Mutating a nanobody against ribosomal protein bL21

The target is large ribosomal subunit protein bL21 from the FCB group, possibly a single domain of it: MYAIVEIAGQQFKVEKDQNLFVHRLNAHNEGESLSFDKVLLVDNGGNVKVGTPTVEGAKVTATVLEHLKGDKVIVFKKKRRKGYQKQNGHRQQFTKIKIDGITA

The starting nanobody, numbered sequentially like the target, is: QVQLQESGGGLVQAGGSLRLSCAASGRTDGMYMRGWFRKAPGKEREFVAAIFPNFGEIYYADSVKGRFAFSRDNAKNTVYLQMNSLKPEDTAVYYCVAQTFSYTSSGETTFTDYWGQGTQVTVSS

Predicted complex (target, then binder):
Amino acid sequence: MYAIVEIAGQQFKVEKDQNLFVHRLNAHNEGESLSFDKVLLVDNGGNVKVGTPTVEGAKVTATVLEHLKGDKVIVFKKKRRKGYQKQNGHRQQFTKIKIDGITA
Amino acid sequence: QVQLQESGGGLVQAGGSLRLSCAASGRTDGMYMRGWFRKAPGKEREFVAAIFPNFGEIYYADSVKGRFAFSRDNAKNTVYLQMNSLKPEDTAVYYCVAQTFSYTSSGETTFTDYWGQGTQVTVSS
Repeated sequence: MYAIVEIAGQQFKVEKDQNLFVHRLNAHNEGESLSFDKVLLVDNGGNVKVGTPTVEGAKVTATVLEHLKGDKVIVFKKKRRKGYQKQNGHRQQFTKIKIDGITA
Repeated sequence: QVQLQESGGGLVQAGGSLRLSCAASGRTDGMYMRGWFRKAPGKEREFVAAIFPNFGEIYYADSVKGRFAFSRDNAKNTVYLQMNSLKPEDTAVYYCVAQTFSYTSSGETTFTDYWGQGTQVTVSS
């Protein structure tokens, strides 16, 4: 059983016990249980339900495992007297979650 | 914002074939799904076939697997449904659908679906 779900502006194909890296979920702490209701598709053993636009009553439950930063992107520097910035801070922030289940 | 134009419906004998087309125009930003649904008299609208382009897979309802083939022409922004081995129970109004997302001013994702006018498919025994 799997679902397509929107999390933090992106769509993911998910199934139970899967770990995902999504954009940082700033409002939620490590260990917190979450429920995502923007479910676009559910496939249960070949029985496909597609939302109009979301699948009514479907939810994906997950647990926040960890908040992370991605690797630093190295870019060429542009110096100015006052506004000098080392452009090494373009790190995407992620949250690792575990999919606990899909309710359809 | 999105306009869908369906064509290709009609009357066909059981075992026959039809090809439906659905051209999309207008603002297609954020489109994440193209698909087909159908509504038979006395029944709720049911899913037939769809693609989610970001995943590349085509999804079918069990009742049409092996008989219907979904395809698309990205240059024409058009999707097709090739319907083979038609049965009387395939009789319905067929709707194409496009689903889009956008962000509200508060940054939340809002989903919108757009539907064509429908095209009648009638399968006689």

The structures here are computed, so every effect on binding is a prediction rather than a measurement.

What happens to binding if we go with arginine in place of the nanobody's Phe111? It is predicted to get much weaker. In CDR3, the phenylalanine ring lies against the target's Glu6, Lys38, Leu40 and Pro53, and the mutant has no reliably modelled binding position. A positive charge probably sits badly beside that leucine, proline and lysine. The starting design remains our baseline.

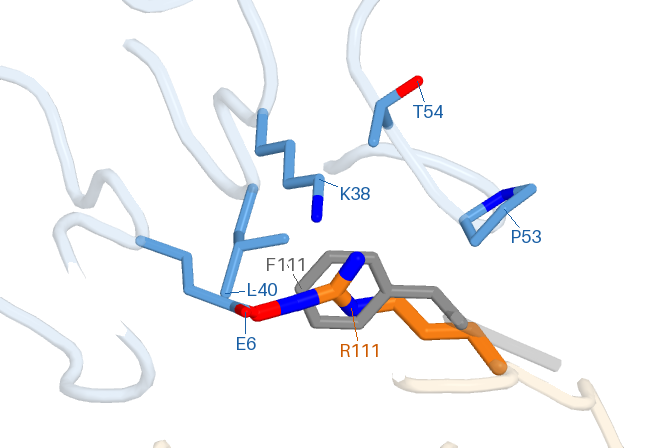
Arginine in place of Phe111 near the target's Glu6, Lys38, Leu40 and Pro53, with the old side chain gray, the new one orange and target residues blue. The close-ups each come from a single predicted structure, whose polar contacts are dashed; the discussion ignores those that don't recur across predictions.

Would proline in place of Glu57, together with tryptophan in place of Phe111, be expected to raise or lower binding? Lower it sharply, most likely. Glu57, in CDR2, forms a salt bridge with the target's Lys13, which proline cannot do, and tryptophan may crowd the site at 111. The mutant finds no dependable placement, and either mutation could be responsible.

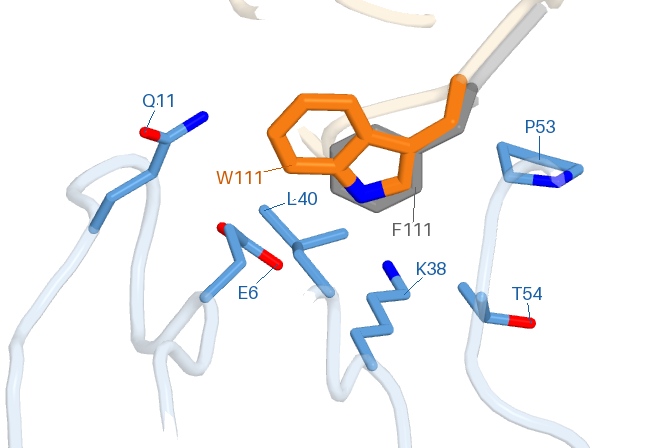
Tryptophan in place of Phe111, overlaid on the baseline's pose, near the target's Glu6, Lys38, Leu40 and Pro53.

How does glycine in place of Tyr103 change predicted affinity? It probably lowers it. This CDR3 tyrosine only grazes the target's Gly9, yet without it the modelled complex becomes uncertain. So faint a contact hardly explains the loss; glycine may make the loop too flexible.

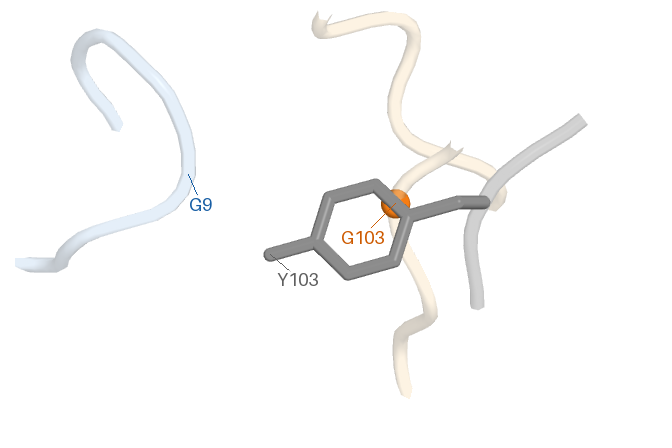
Glycine in place of Tyr103, near the target's Gly9.

Is there any binding benefit from tryptophan in place of Phe52? None; it is predicted to be a serious liability. This CDR2 phenylalanine rests on a hydrophobic patch formed by the target's Ile4, Leu40, Leu41 and Val50. The mutant has no convincing bound arrangement, which suggests that the larger ring doesn't fit.

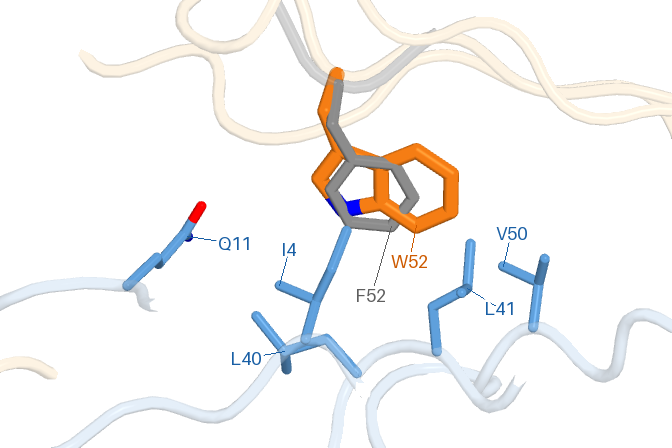
Tryptophan in place of Phe52, overlaid on the baseline's pose, with the target's Ile4, Leu40, Leu41 and Val50.

Does arginine in place of Asn54 cost us anything in binding? No, it is predicted to gain binding. The CDR2 asparagine scarcely reaches the target's Gln11, whereas arginine lies along that residue and hydrogen-bonds to its backbone. A longer side chain with a hydrogen-bond donor at its tip seems to suit this strand. The mutant becomes the baseline.

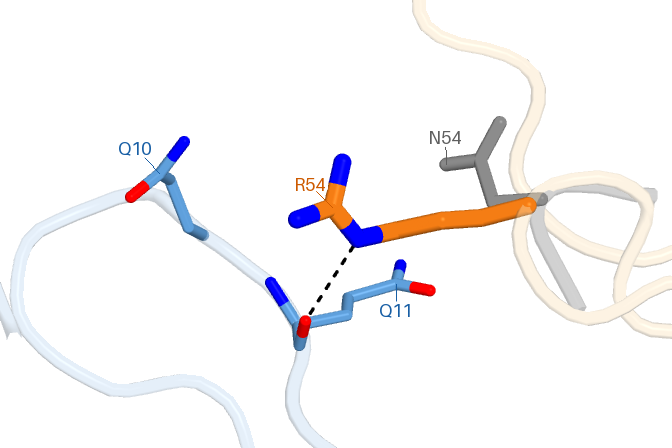
Arginine in place of Asn54, beside the target's Gln10 and Gln11.

What happens if we go with isoleucine in place of Phe101 and tryptophan in place of Phe111? Predicted binding gets much weaker. Within CDR3, Phe101 only brushes the target's Gln11, while Phe111 meets its Glu6, Lys38, Leu40, Pro53 and Thr54. The mutant cannot be placed with confidence. Tryptophan at 111 has now appeared in two poor mutants, which makes it a suspect, though neither tests it alone.

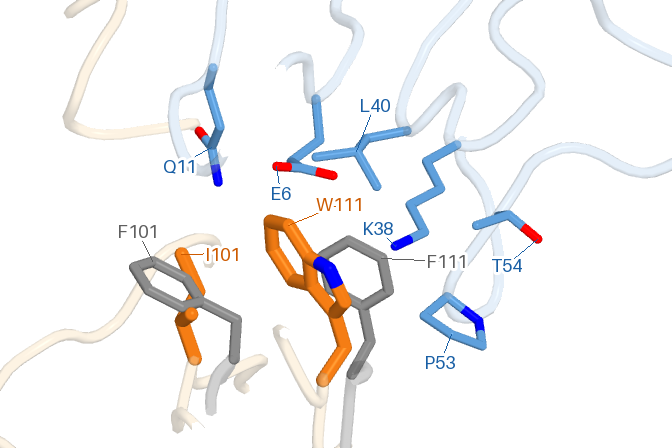
Tryptophan in place of Phe111 and isoleucine in place of Phe101, overlaid on the baseline's pose, near the target's Glu6, Gln11, Leu40 and Pro53.

Relative to the baseline, would methionine in place of Phe101 be expected to raise or lower binding? Raise it, most likely. Methionine turns the glancing touch on the target's Gln11 into real contact, and the nanobody's Tyr103 settles against the target's Gly9. A flexible, unbranched chain may follow this surface better than a rigid ring does. We keep Met101 alongside Arg54.

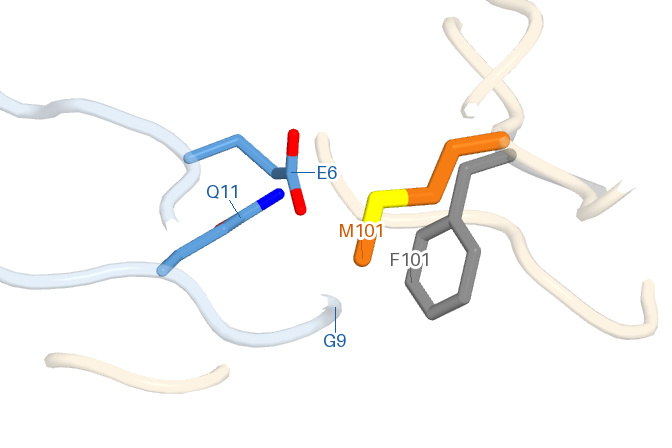
Methionine in place of Phe101, with the target's Glu6, Gly9 and Gln11.

How do proline in place of Phe55 and aspartate in place of Glu57 change modelled affinity? They probably lower it a great deal. In CDR2, Phe55 covers the target's Ile4, Gln11, Phe12 and Lys13, and Glu57 pairs with that lysine. Proline removes the aromatic surface and constrains the backbone, while aspartate keeps the charge but has less reach. No trustworthy complex emerges, and the two effects can't be separated.

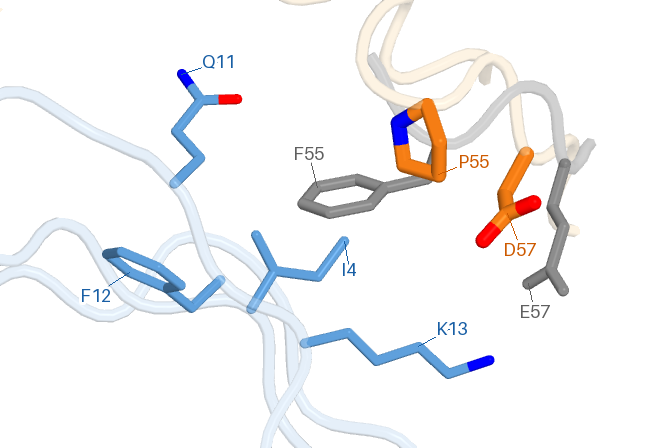
Proline in place of Phe55 and aspartate in place of Glu57, near the target's Ile4, Gln11, Phe12 and Lys13.

Any binding benefit from serine in place of Thr112? Yes, a predicted benefit. Neither side chain makes lasting contact with the target from this CDR3 position, but the nanobody's Met101 now reaches the target's Glu6. Dropping a methyl group may let the loop settle differently, although the contacts don't establish that. Ser112 joins the baseline.

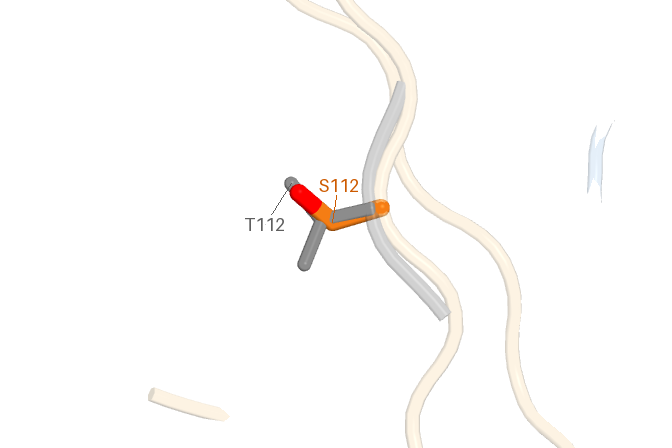
Serine in place of Thr112, with no target residue close enough to draw.

Does asparagine in place of Gln99, with leucine in place of Phe111, cost us anything? No, the pair is expected to gain binding, and both go into the baseline. In CDR3, Asn99 preserves glutamine's hydrogen bond to the backbone of the target's Gly51 and its contact with Pro53. Leu111 retains the target's Lys38 and Pro53 but gives up Glu6, Leu40 and Thr54.

Elsewhere, the nanobody's Met33 and Phe52 pick up contact with the target's Val50, its Tyr59 moves from the target's Tyr2 and Ile4 to Val48, and its Tyr103 leaves the target's Ala8. The smaller side chains may let the nanobody sit more snugly against the valines, but neither mutation can take the credit alone.

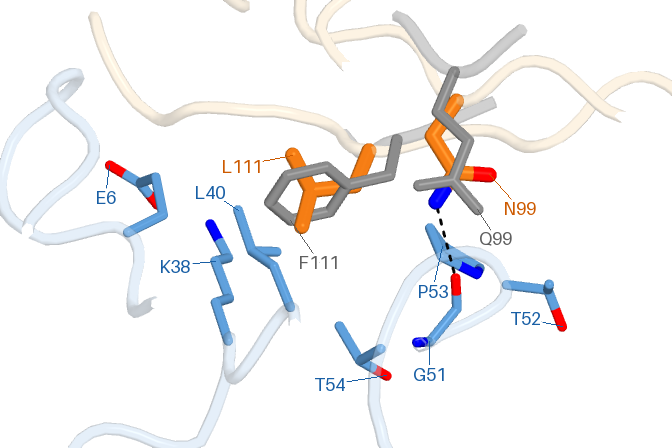
Leucine in place of Phe111 and asparagine in place of Gln99, near the target's Lys38, Gly51 and Pro53.

What happens if we go with lysine in place of Glu108? Nothing really; predicted binding is roughly unchanged. Neither residue holds on to the target from this part of CDR3, which may be why reversing the charge is tolerated. The nanobody's Met101 loses touch with the target's Gly9, and its Thr109 drops a hydrogen bond to the target's Lys38, at no apparent cost. We keep Glu108.

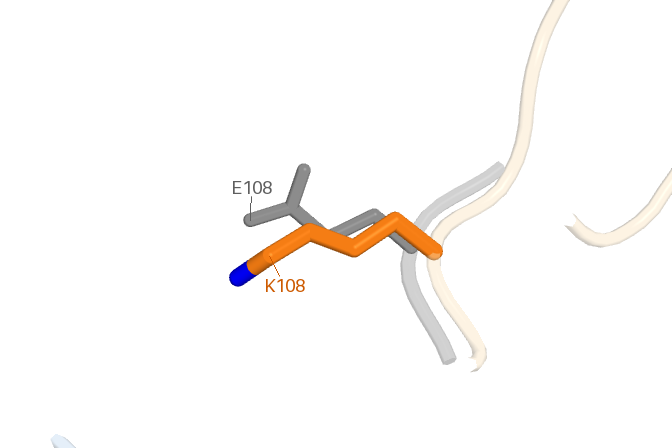
Lysine in place of Glu108, with no target residue near enough to show.

Would tryptophan in place of Tyr32 be expected to raise or lower binding? Lower it substantially, most likely. This CDR1 tyrosine sits against the target's Gln11 and Leu40, and tryptophan keeps both while adding Glu6. The contacts don't explain the drop. The bulkier ring may fit awkwardly, so touching more of the target is no guarantee of a better design.

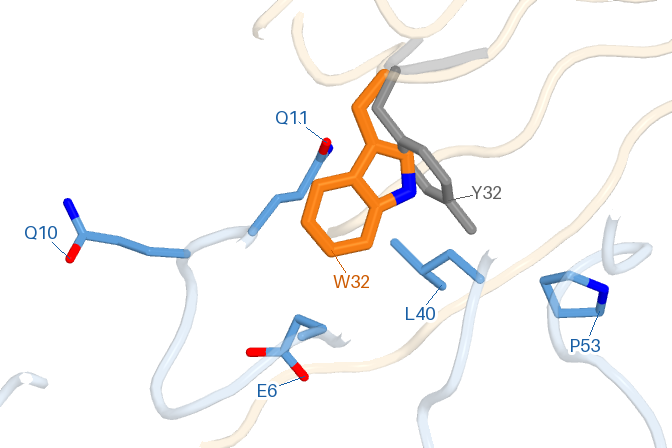
Tryptophan in place of Tyr32, with the target's Glu6, Gln11 and Leu40.

How does isoleucine in place of Tyr103 change computed affinity? It probably leaves it about the same. In the current baseline, tyrosine lies against the target's Gly9 and hydrogen-bonds to its backbone. Isoleucine only skims that residue, and the bond from the nanobody's Thr109 to the target's Lys38 goes too. Given the earlier glycine result, having a substantial side chain here may matter more than the hydrogen bond. Tyr103 stays.

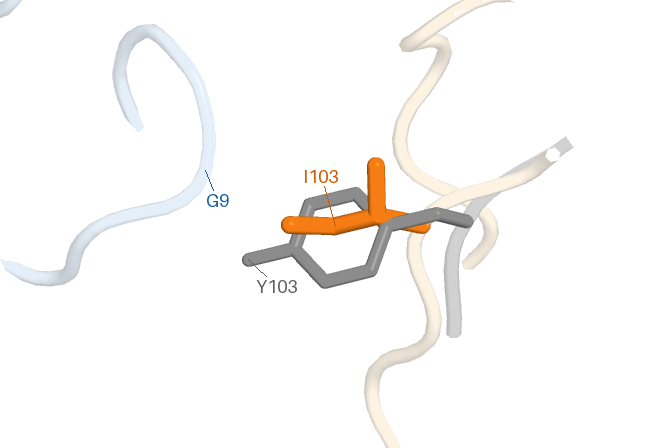
Isoleucine in place of Tyr103, near the target's Gly9.

Any binding benefit from glutamate in place of Tyr32 plus leucine in place of Thr109? None; the pair is a predicted liability. Glu32 hydrogen-bonds to the target's Gln11 but loses the ring's packing against Gln11 and Leu40. In CDR3, Leu109 still touches the target's Glu6 but lacks threonine's hydrogen bonds to Glu6 and Lys38. The nanobody's Tyr103 also lets go of the target's Gly9, and a new bond from its Asn99 to the backbone of the target's Pro53 apparently doesn't compensate. Either mutation could account for the decline.

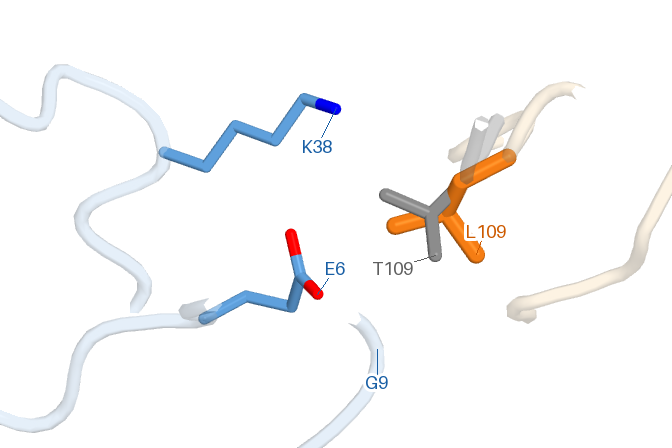
Leucine in place of Thr109, near the target's Glu6, Gly9 and Lys38.

Does tyrosine in place of Ser102 cost us anything? No, predicted binding holds about level. Neither residue engages the target steadily from this CDR3 position, so the ring presumably has room but nothing to grip. The baseline keeps serine.

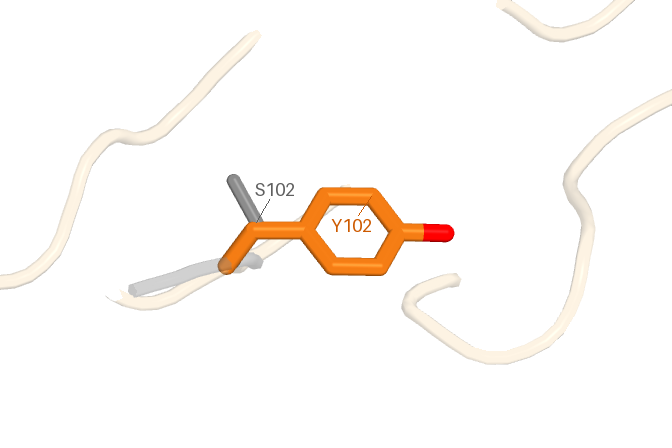
Tyrosine in place of Ser102, with no target residue close enough to draw.

What happens if we go with glycine in place of Phe52? Binding is predicted to get far weaker. Glycine has no side chain to cover the target's Ile4, Leu40, Leu41 and Val50, and the mutant has no well-defined bound position. Together with the tryptophan result, this suggests that the patch needs filling but has limited room.

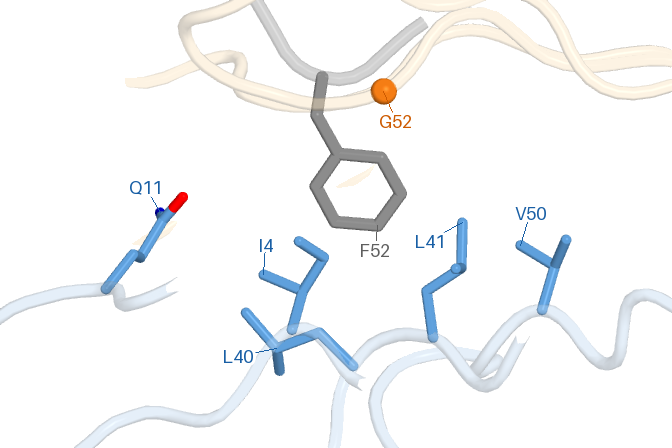
Glycine in place of Phe52, with the target's Ile4, Leu40, Leu41 and Val50.

Relative to the baseline, would tyrosine in place of Asp113 be predicted to raise or lower binding? Lower it, most likely. Both CDR3 residues contact the loop carrying the target's Thr52 and Pro53. The nanobody's Thr109 loses its hydrogen bond to the target's Lys38, but that also happens in neutral mutants, so the contacts leave this result unexplained.

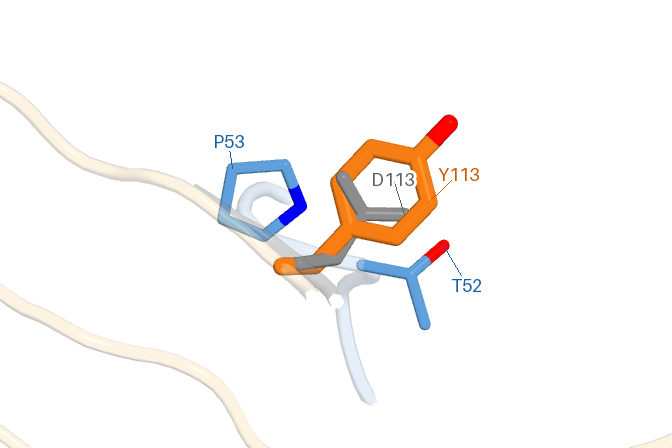
Tyrosine in place of Asp113, beside the target's Thr52 and Pro53.

How does leucine in place of Phe52 change predicted affinity? It probably leaves it roughly unchanged. Of the target's hydrophobic patch, leucine holds only Ile4. The nanobody's Tyr59 gains a hydrogen bond to the target's Tyr2, and its Met101 trades the target's Gly9 for Gln11. Meanwhile its Phe37 leaves the target's Val50, and its Thr109 loses the bond to the target's Lys38. A medium-sized hydrophobic residue seems to be enough here, perhaps helped by those adjustments. Phe52 stays.

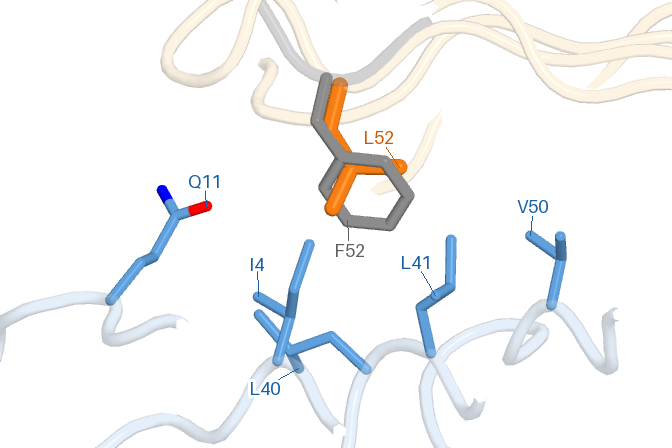
Leucine in place of Phe52, with the target's Ile4, Leu40, Leu41 and Val50.

The best design overall carries Arg54, Asn99, Met101, Leu111 and Ser112. It is predicted to bind far better than the start, with a confidently modelled interface: QVQLQESGGGLVQAGGSLRLSCAASGRTDGMYMRGWFRKAPGKEREFVAAIFPRFGEIYYADSVKGRFAFSRDNAKNTVYLQMNSLKPEDTAVYYCVANTMSYTSSGETTLSDYWGQGTQVTVSS

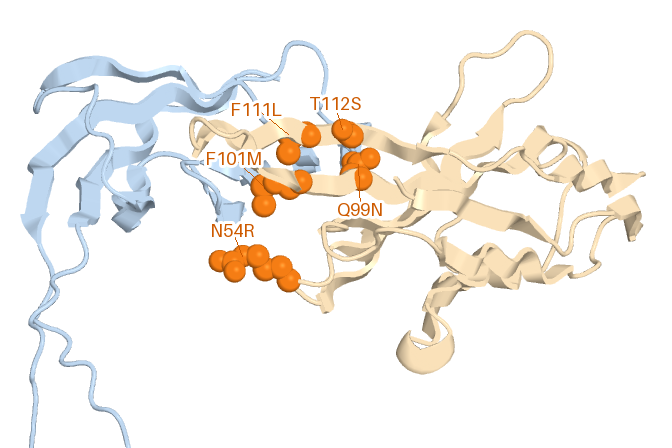
The final complex, with the target pale blue, the nanobody pale orange and side chains that differ from the start shown as orange spheres.

So what does this target want? The predictions favor well-fitted hydrophobic cover for its Ile4, Leu40, Leu41, Val48 and Val50. Phenylalanine or leucine at nanobody position 52 serves, surrounded by Tyr32, Met33, Phe55, Tyr59 and the framework's Phe37 and Phe47. Along the target's Glu6 to Lys13 stretch, they favor long, flexible side chains: arginine at 54 for a backbone hydrogen bond, and methionine at 101 for packing. Position 103 appears to need some bulk, whether tyrosine or isoleucine.

Around the target's Gly51 to Pro53 loop, the favored combination is Asn99 with Leu111, alongside Asp113 and Trp115, with serine at the non-contacting position 112. The best design also keeps polar links from its Glu57, Thr109 and Lys65 to the target's Lys13, Glu6 and Gly46 backbone respectively, though none of these positions is tested alone. Nanobody positions 102 and 108 look tolerant.

The predictions argue against tryptophan at nanobody positions 32 and 52, glycine at 52 and 103, arginine at 111 and tyrosine at 113. Tryptophan at 111, proline at 55 or 57, and the loss of Thr109 are suspect too, but only on the evidence of double mutants.